The target is a Knr4/Smi1-like domain-containing protein from Pseudomonas: MIEMKMMIDKLSGAPALIPGASEEDLELFVQRCQLALLAMPPSEYLELLGVCNGAAENGVFLYSTRRIPFSDCAGETNDFIEMNLNWRDLEWMKDYLVFGESDMDVYVLEMSSKIYQVRDRQAFDNVYYEFSTFNEMVSHMFGFMAVG

The starting design is a 90-residue minibinder: MRRETEVAEQRALIRRLFQALRIKDPEAEELWRELYRISREDPEFRREFVRRLRVFVERFRENAFGYSPASREFIERFYERRIRRFLEEQ

A model of the two together, with the target as the first chain:
Amino acid sequence: MIEMKMMIDKLSGAPALIPGASEEDLELFVQRCQLALLAMPPSEYLELLGVCNGAAENGVFLYSTRRIPFSDCAGETNDFIEMNLNWRDLEWMKDYLVFGESDMDVYVLEMSSKIYQVRDRQAFDNVYYEFSTFNEMVSHMFGFMAVG
Amino acid sequence: MRRETEVAEQRALIRRLFQALRIKDPEAEELWRELYRISREDPEFRREFVRRLRVFVERFRENAFGYSPASREFIERFYERRIRRFLEEQ
């Protein structure tokens, strides 16, 4: 939590960051994930969503608990459940939870192995990075968001 | 076996170009010249390069709000100078 918040604060230029979800919103989100995806979102993802309920910077997007309009521009966050249902039009994607994406990559949990991965968006069988925890993976994602 | 390795290396170059564009790295120009040269010599690579460029441009246009103003300007200029003409030729 604190490390994640510090990392989010280091994202300069104020990317399109959405305030954290309430505890009530997170409880409903978990129930909806179980119903729609037959999956529990990772606890570290819920912790992140409580601090930052969606983000977009440099073409890298973190999924949120629901579609939320950005205050300063056209566009809205990507709903985690809606996006995962869309990905699951491909049958094999039912073993994955997708947390974010860019033009090049998707950021996923392979549920059967419990491994977090950065995979090629267009050639999914290519795995570029593997992590044992959500926080390690999302730190990598935020590194691509940082304006350096 | 050699082709699989070559495909992976070429894909990595495309990814380096897109990363360079995101952070306004001047290496983008050198990467473009190398990728363009390869695309003239290898039709299979050219098809992949074109496909990935179209996705990059499409997502950039749909999600311009997700880029800083400086990054948007850099990418827009690079698009007009390099990518647009290349894609129009395909």

The site centres on target residues E101 to D105, an acidic stretch that includes the hydrophobic M104. Binder helix 1 lies across it and reaches target Y128 and F144, while helix 3 meets the same stretch and target D120 to Q122. The binder loop after helix 3 makes backbone hydrogen bonds with target N58 and G59, beside the aromatic F61 and F70.

All structures and binding effects described here come from modelling, and none is an experimental result. Each round ranks a variant carrying one substitution against the running best, initially the starting design.

The first round, R52N in helix 3, gives a large predicted loss. The arginine forms a salt bridge with target D120 and rests against Q122. Asparagine is neutral and probably too short to replace it, though the variant cannot be placed on the target reliably enough to tell.

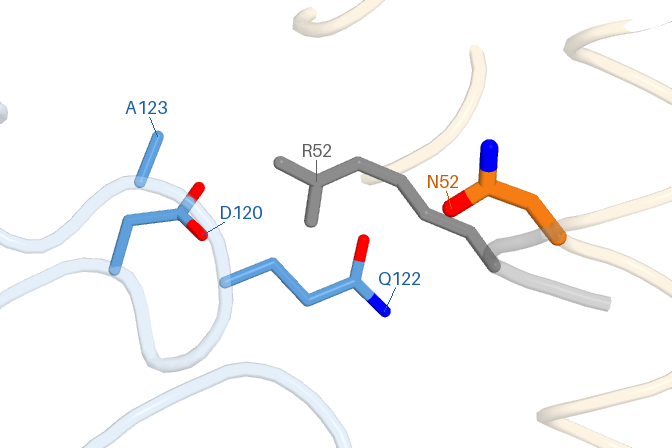
R52N, with the old side chain in gray, the new one in orange and target D120, Q122 and A123 in blue. Here and below, any dashes link polar atoms that lie close in one sampled model; the text goes by what most predictions agree on, which may be fewer bonds.

With F56P, a turn further along helix 3, predicted affinity falls sharply. The phenylalanine lies against target D103, and the proline variant has no dependable modelled complex. Proline removes both the ring and a backbone NH, so the damage may involve the helix as well as the contact.

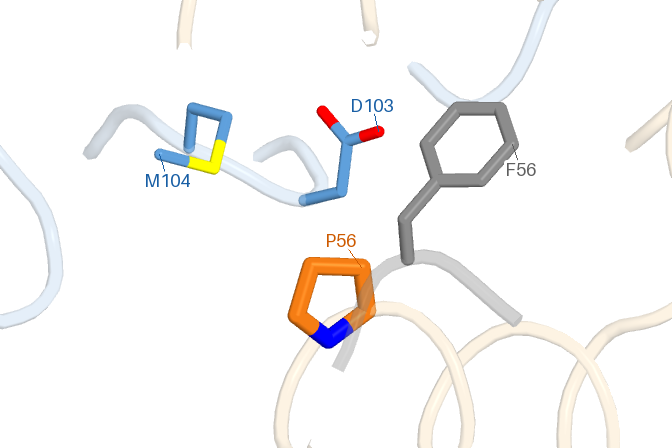
F56P beside target D103 and M104.

R11Y, in helix 1, brings a predicted loss. The arginine only grazes target D120, A123, N126 and Y128. Its charge may be useful near D120, but the tyrosine variant's binding geometry is uncertain, so contacts cannot settle the cause.

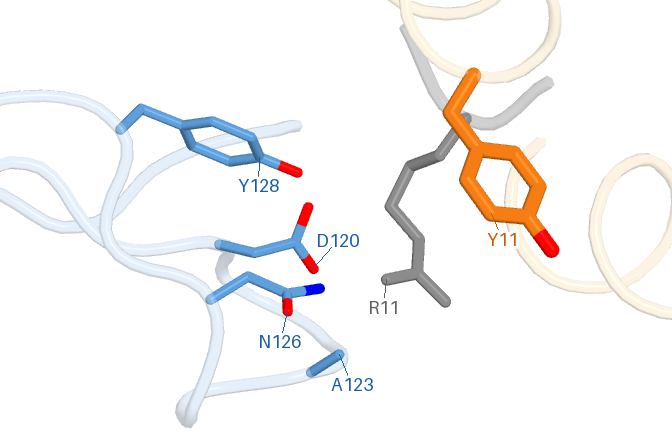
R11Y with target D120, A123, N126 and Y128.

R59Y, in helix 3, produces a large predicted gain and becomes the running best. The arginine lies along target E101, S102, D103 and R121, pairing with E101 but bringing its charge close to that of R121. Tyrosine keeps that packing, hydrogen-bonds to E101 and also reaches target F61. A neutral ring plausibly suits this patch of mixed charge because it covers the surface without the repulsion.

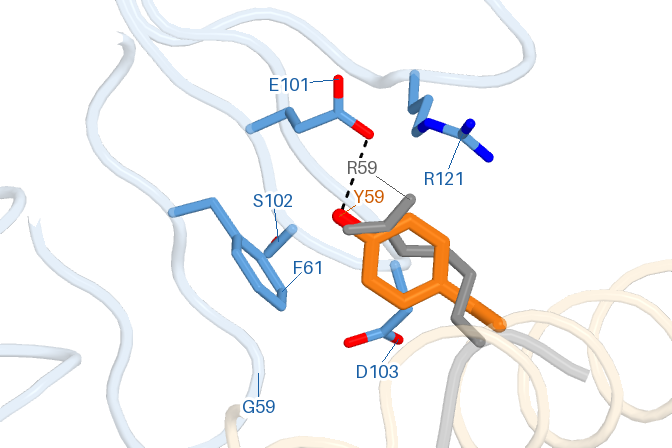
R59Y among target F61, E101, S102, D103 and R121.

Predicted affinity rises with R51Y, also in helix 3, and the substitution is carried forward. A hydrogen bond to target Q122 gives way to packing against it. Meanwhile binder R52 picks up a hydrogen bond to Q122, and binder F65 slips off target A74. The benefit may come from giving the glutamine a broad ring to lie on while it still has a polar partner.

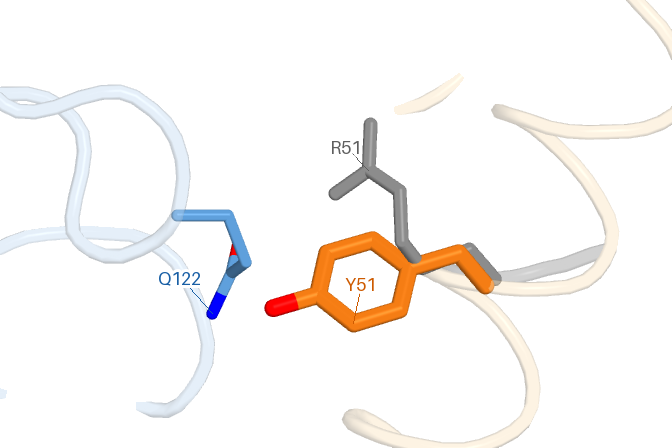
R51Y next to target Q122.

Y59K registers a predicted loss, so the tyrosine stays. Lysine touches target F61 and restores the salt bridge to E101, but it no longer packs against S102 or D103 and again puts positive charge near R121. Both basic residues tried here rank below tyrosine, which suggests that the salt bridge does not pay for the repulsion and the missing ring.

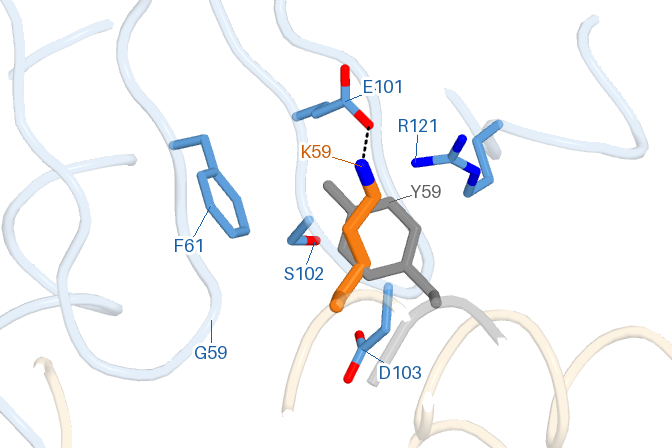
Y59K with target F61, E101, S102, D103 and R121.

For R52V, the predicted loss is large. Valine makes no lasting contact with the target, giving up the salt bridge to D120 and the hydrogen bond to Q122. Binder Y59 also shifts from target E101 to the G59 backbone. Taken with the asparagine result, this argues that position 52 needs arginine's reach, its charge or both.

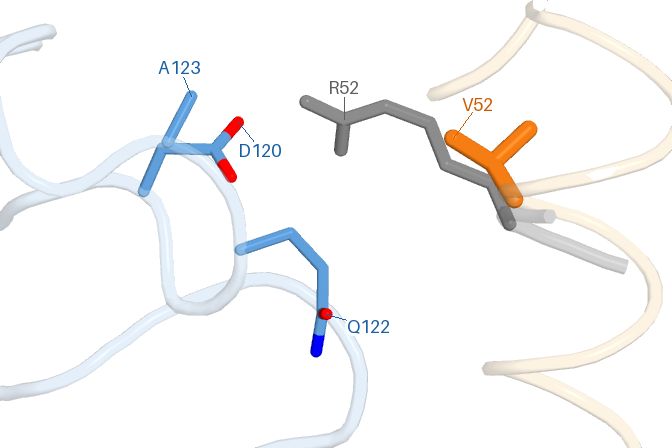
R52V facing target D120, Q122 and A123.

Predicted affinity falls steeply with R11D. Where arginine makes only glancing contact, aspartate hydrogen-bonds to target Y128 but sets a negative charge near D120. Both replacements at position 11 remove a positive charge, and the one that reverses it costs more, so electrostatics is a reasonable explanation.

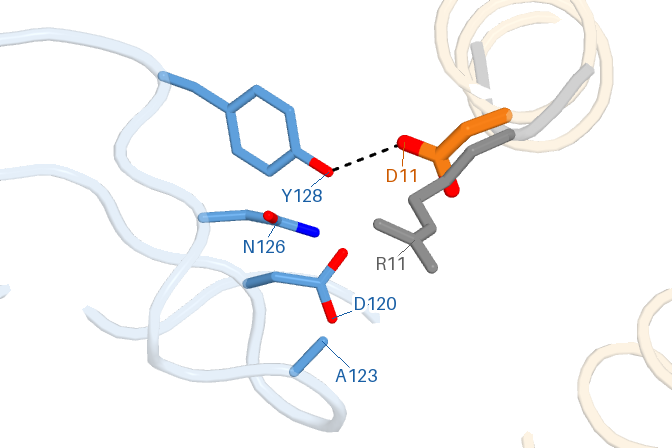
R11D near target D120, A123, N126 and Y128.

Q19K, in helix 1, leaves predicted affinity about the same and is not kept. The glutamine only brushes target M104 and F144 in the running best. Lysine settles against F144, and binder I23 gains contact with target V147, but the extra packing brings no evident benefit.

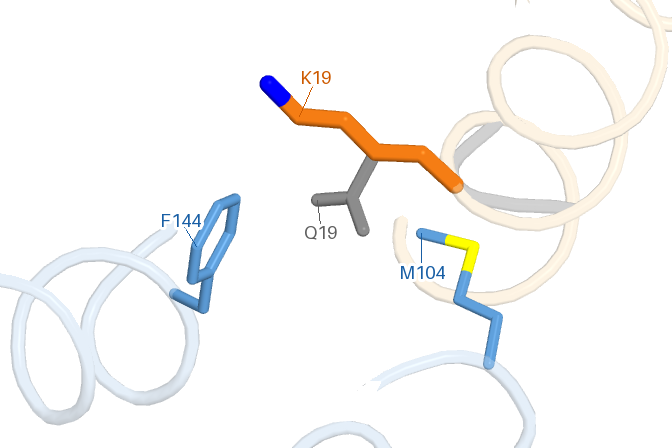
Q19K with target M104 and F144.

G66A, in the loop after helix 3, yields a predicted gain and joins the running best. Alanine preserves glycine's backbone hydrogen bonds to target N58 and G59 and adds a methyl group against F61. Binder Y59 moves from target E101 to G59, and binder R22 loses its hydrogen bond to the target N58 backbone. A small side chain may fill space or steady the loop, though these shifts make the cause hard to isolate.

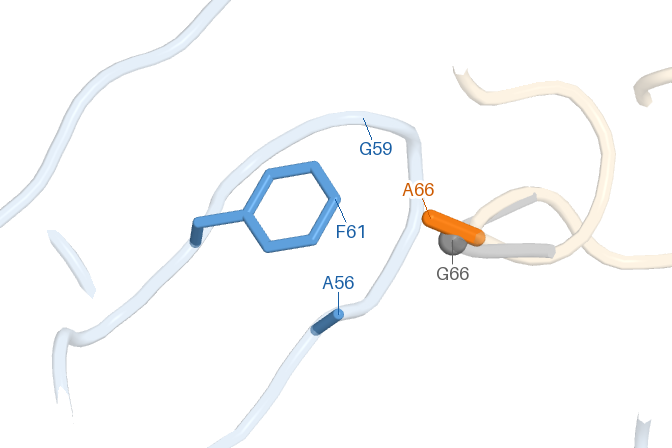
G66A beside target A56, G59 and F61.

With A66T, predicted affinity holds roughly level, and alanine remains. Threonine keeps the contact with target F61, adds A56 and E57, and still hydrogen-bonds to N58 and G59. Elsewhere, hydrogen bonds are exchanged: binder R22 and Y67 gain them, while R15 and S71 lose them. There seems to be room for a branched side chain, but no reward for it.

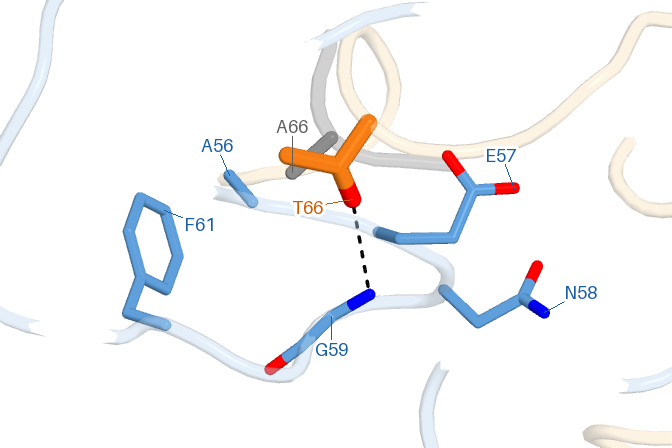
A66T with target A56, E57, N58, G59 and F61.

R15L, in helix 1, gives a predicted gain and is carried forward. The arginine forms a salt bridge with target D105, hydrogen-bonds to the M104 backbone and lies against M104 and Y128. Leucine gives up the polar bonds and packs against all three residues. Binder R11 and A12 now meet target Y128, and R11 hydrogen-bonds to target N126, although helix 3 loses some contact with target R121 and Q122. A compact hydrophobic side chain probably lets helix 1 sit more snugly.

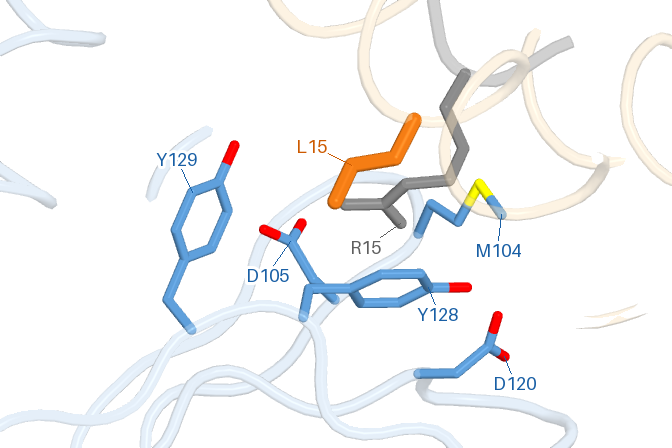
R15L among target M104, D105, D120, Y128 and Y129.

The loop substitution F65M makes little predicted difference and is set aside. Phenylalanine spans target F61, F70, C73, A74 and G75, whereas methionine touches only F70 and A74. The contacts do not explain why the smaller footprint does about as well.

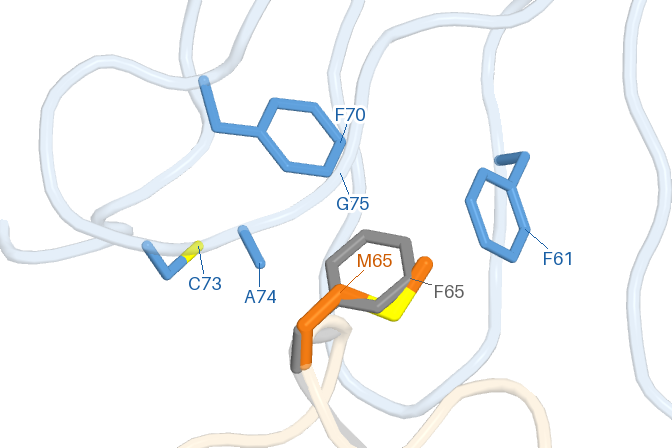
F65M with target F61, F70, C73, A74 and G75.

S68Y, further along the loop, leaves predicted affinity essentially unchanged, so serine stays. Serine's backbone hydrogen bond to target E57 is replaced by tyrosine packing against target A14, P15, E57, N58, V147 and G148, with a hydrogen bond to the M145 backbone. Much of this new surface is near the target's C terminus, which may be too mobile to repay the contact.

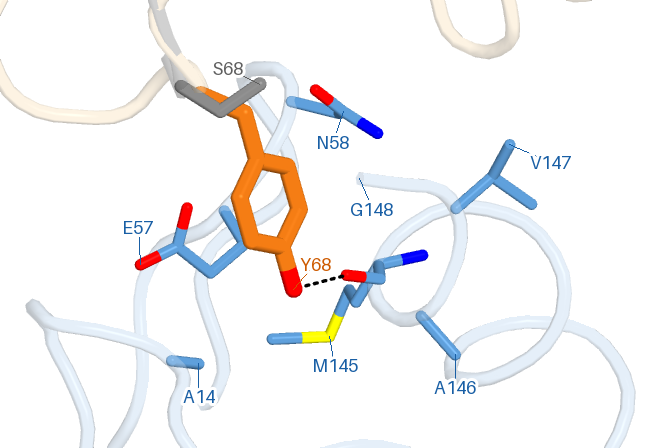
S68Y near target A14, E57, N58, M145, V147 and G148.

A66S is about neutral for predicted affinity and is not adopted. In the running best, alanine touches target A56 and F61. Serine retains A56 and hydrogen bonds to N58 and G59 but lets go of F61. Since alanine, threonine and serine perform alike, their apparent advantage over glycine may lie in having a side chain at all, more than in touching F61.

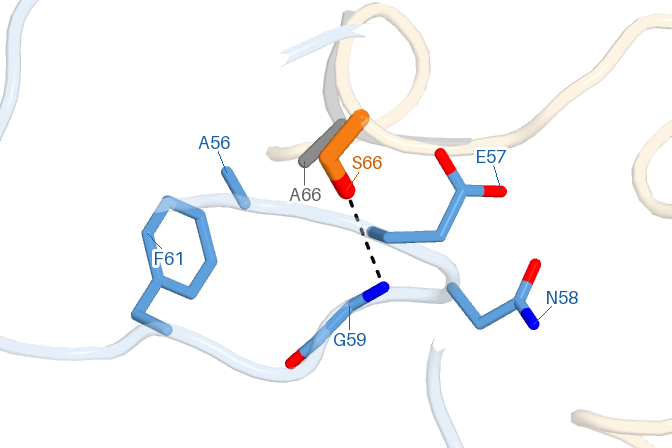
A66S beside target A56, E57, N58, G59 and F61.

Predicted affinity hardly moves with I23V, at the end of helix 1, and isoleucine is retained. Both side chains rest on target F144, so isoleucine's extra carbon appears dispensable.

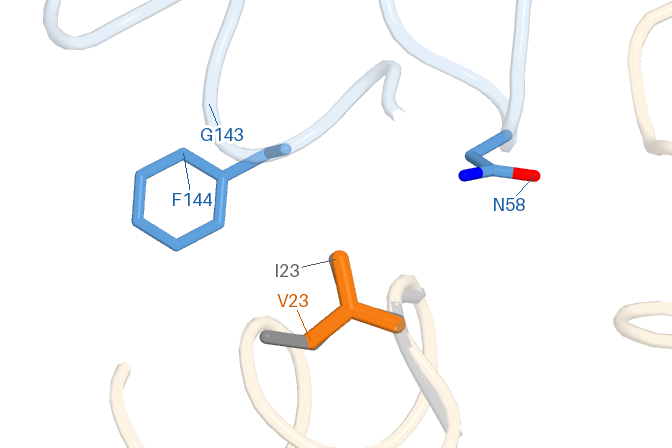
I23V with target N58, G143 and F144.

R22N, in helix 1, brings neither a clear predicted gain nor a loss, and the running best stands. The arginine forms salt bridges with target D103 and D105, hydrogen-bonds to S102 and N58, and touches V60. Asparagine only packs against N58 and hydrogen-bonds to D103. New contacts from binder I23 and K24 to target V147 and G148 may compensate, or the salt bridges may be worth little once the cost of shedding water is paid.

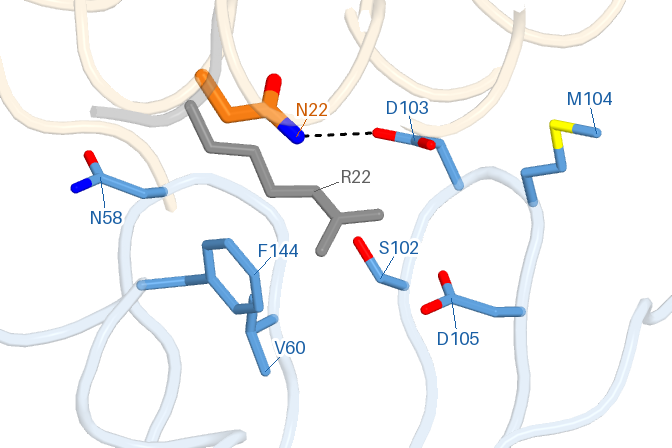
R22N among target N58, V60, S102, D103 and D105.

With I23T, predicted affinity stays much as it is, and the substitution is dropped. Threonine keeps the contact with target F144 and adds V147, while binder K24 gains a hydrogen bond to the target G148 backbone. Position 23 seems to accept a branched side chain whether or not it is polar.

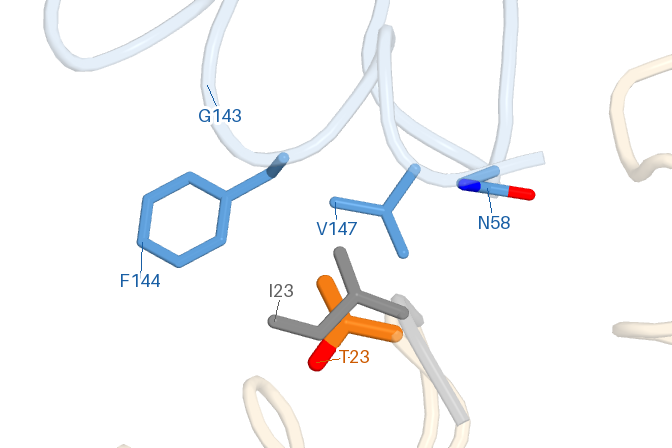
I23T near target N58, G143, F144 and V147.

K24N, in the loop after helix 1, has no appreciable predicted effect and is not kept. Lysine and asparagine both merely skim target G148, as expected at the edge of an interface. Target N58 trades a hydrogen bond with binder S71 for one with the binder S68 backbone.

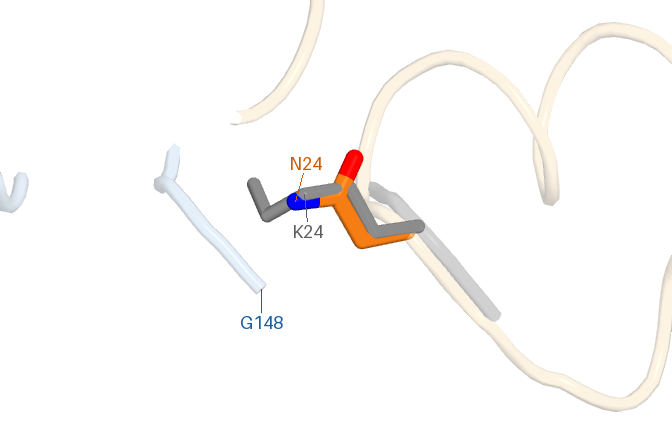
K24N next to target G148.

The best design overall is R15L+R51Y+R59Y+G66A, a large predicted gain over the start: MRRETEVAEQRALILRLFQALRIKDPEAEELWRELYRISREDPEFRREFVYRLRVFVEYFRENAFAYSPASREFIERFYERRIRRFLEEQ

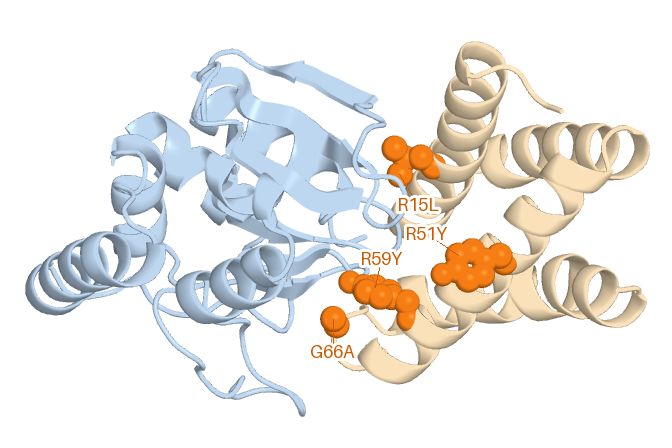
The whole final complex, with the target in pale blue, the binder in pale orange and the side chains that differ from the start as orange spheres.

The predictions favor a binder that covers this partly acidic site with neutral packing groups and uses positive charge selectively. They prefer tyrosine at binder position 59 against target G59, S102 and D103, tyrosine at 51 on target Q122, and leucine at 15 against target M104 and Y128. Arginine is favored at binder position 52, paired with target D120, and at 11, near target N126 and Y128. Binder position 66 is best served by a small residue such as alanine, serine or threonine that keeps the hydrogen bonds to target N58 and G59. Binder F56 is worth retaining, although only proline is compared with it.

The models disfavor short neutral residues at binder position 52, tyrosine or especially aspartate at 11, proline at 56, and a positive charge at 59 beside target R121. Binder positions 19, 22, 23, 24, 65 and 68 tolerate the substitutions tried, and added contact with the target's C-terminal end brings no predicted gain.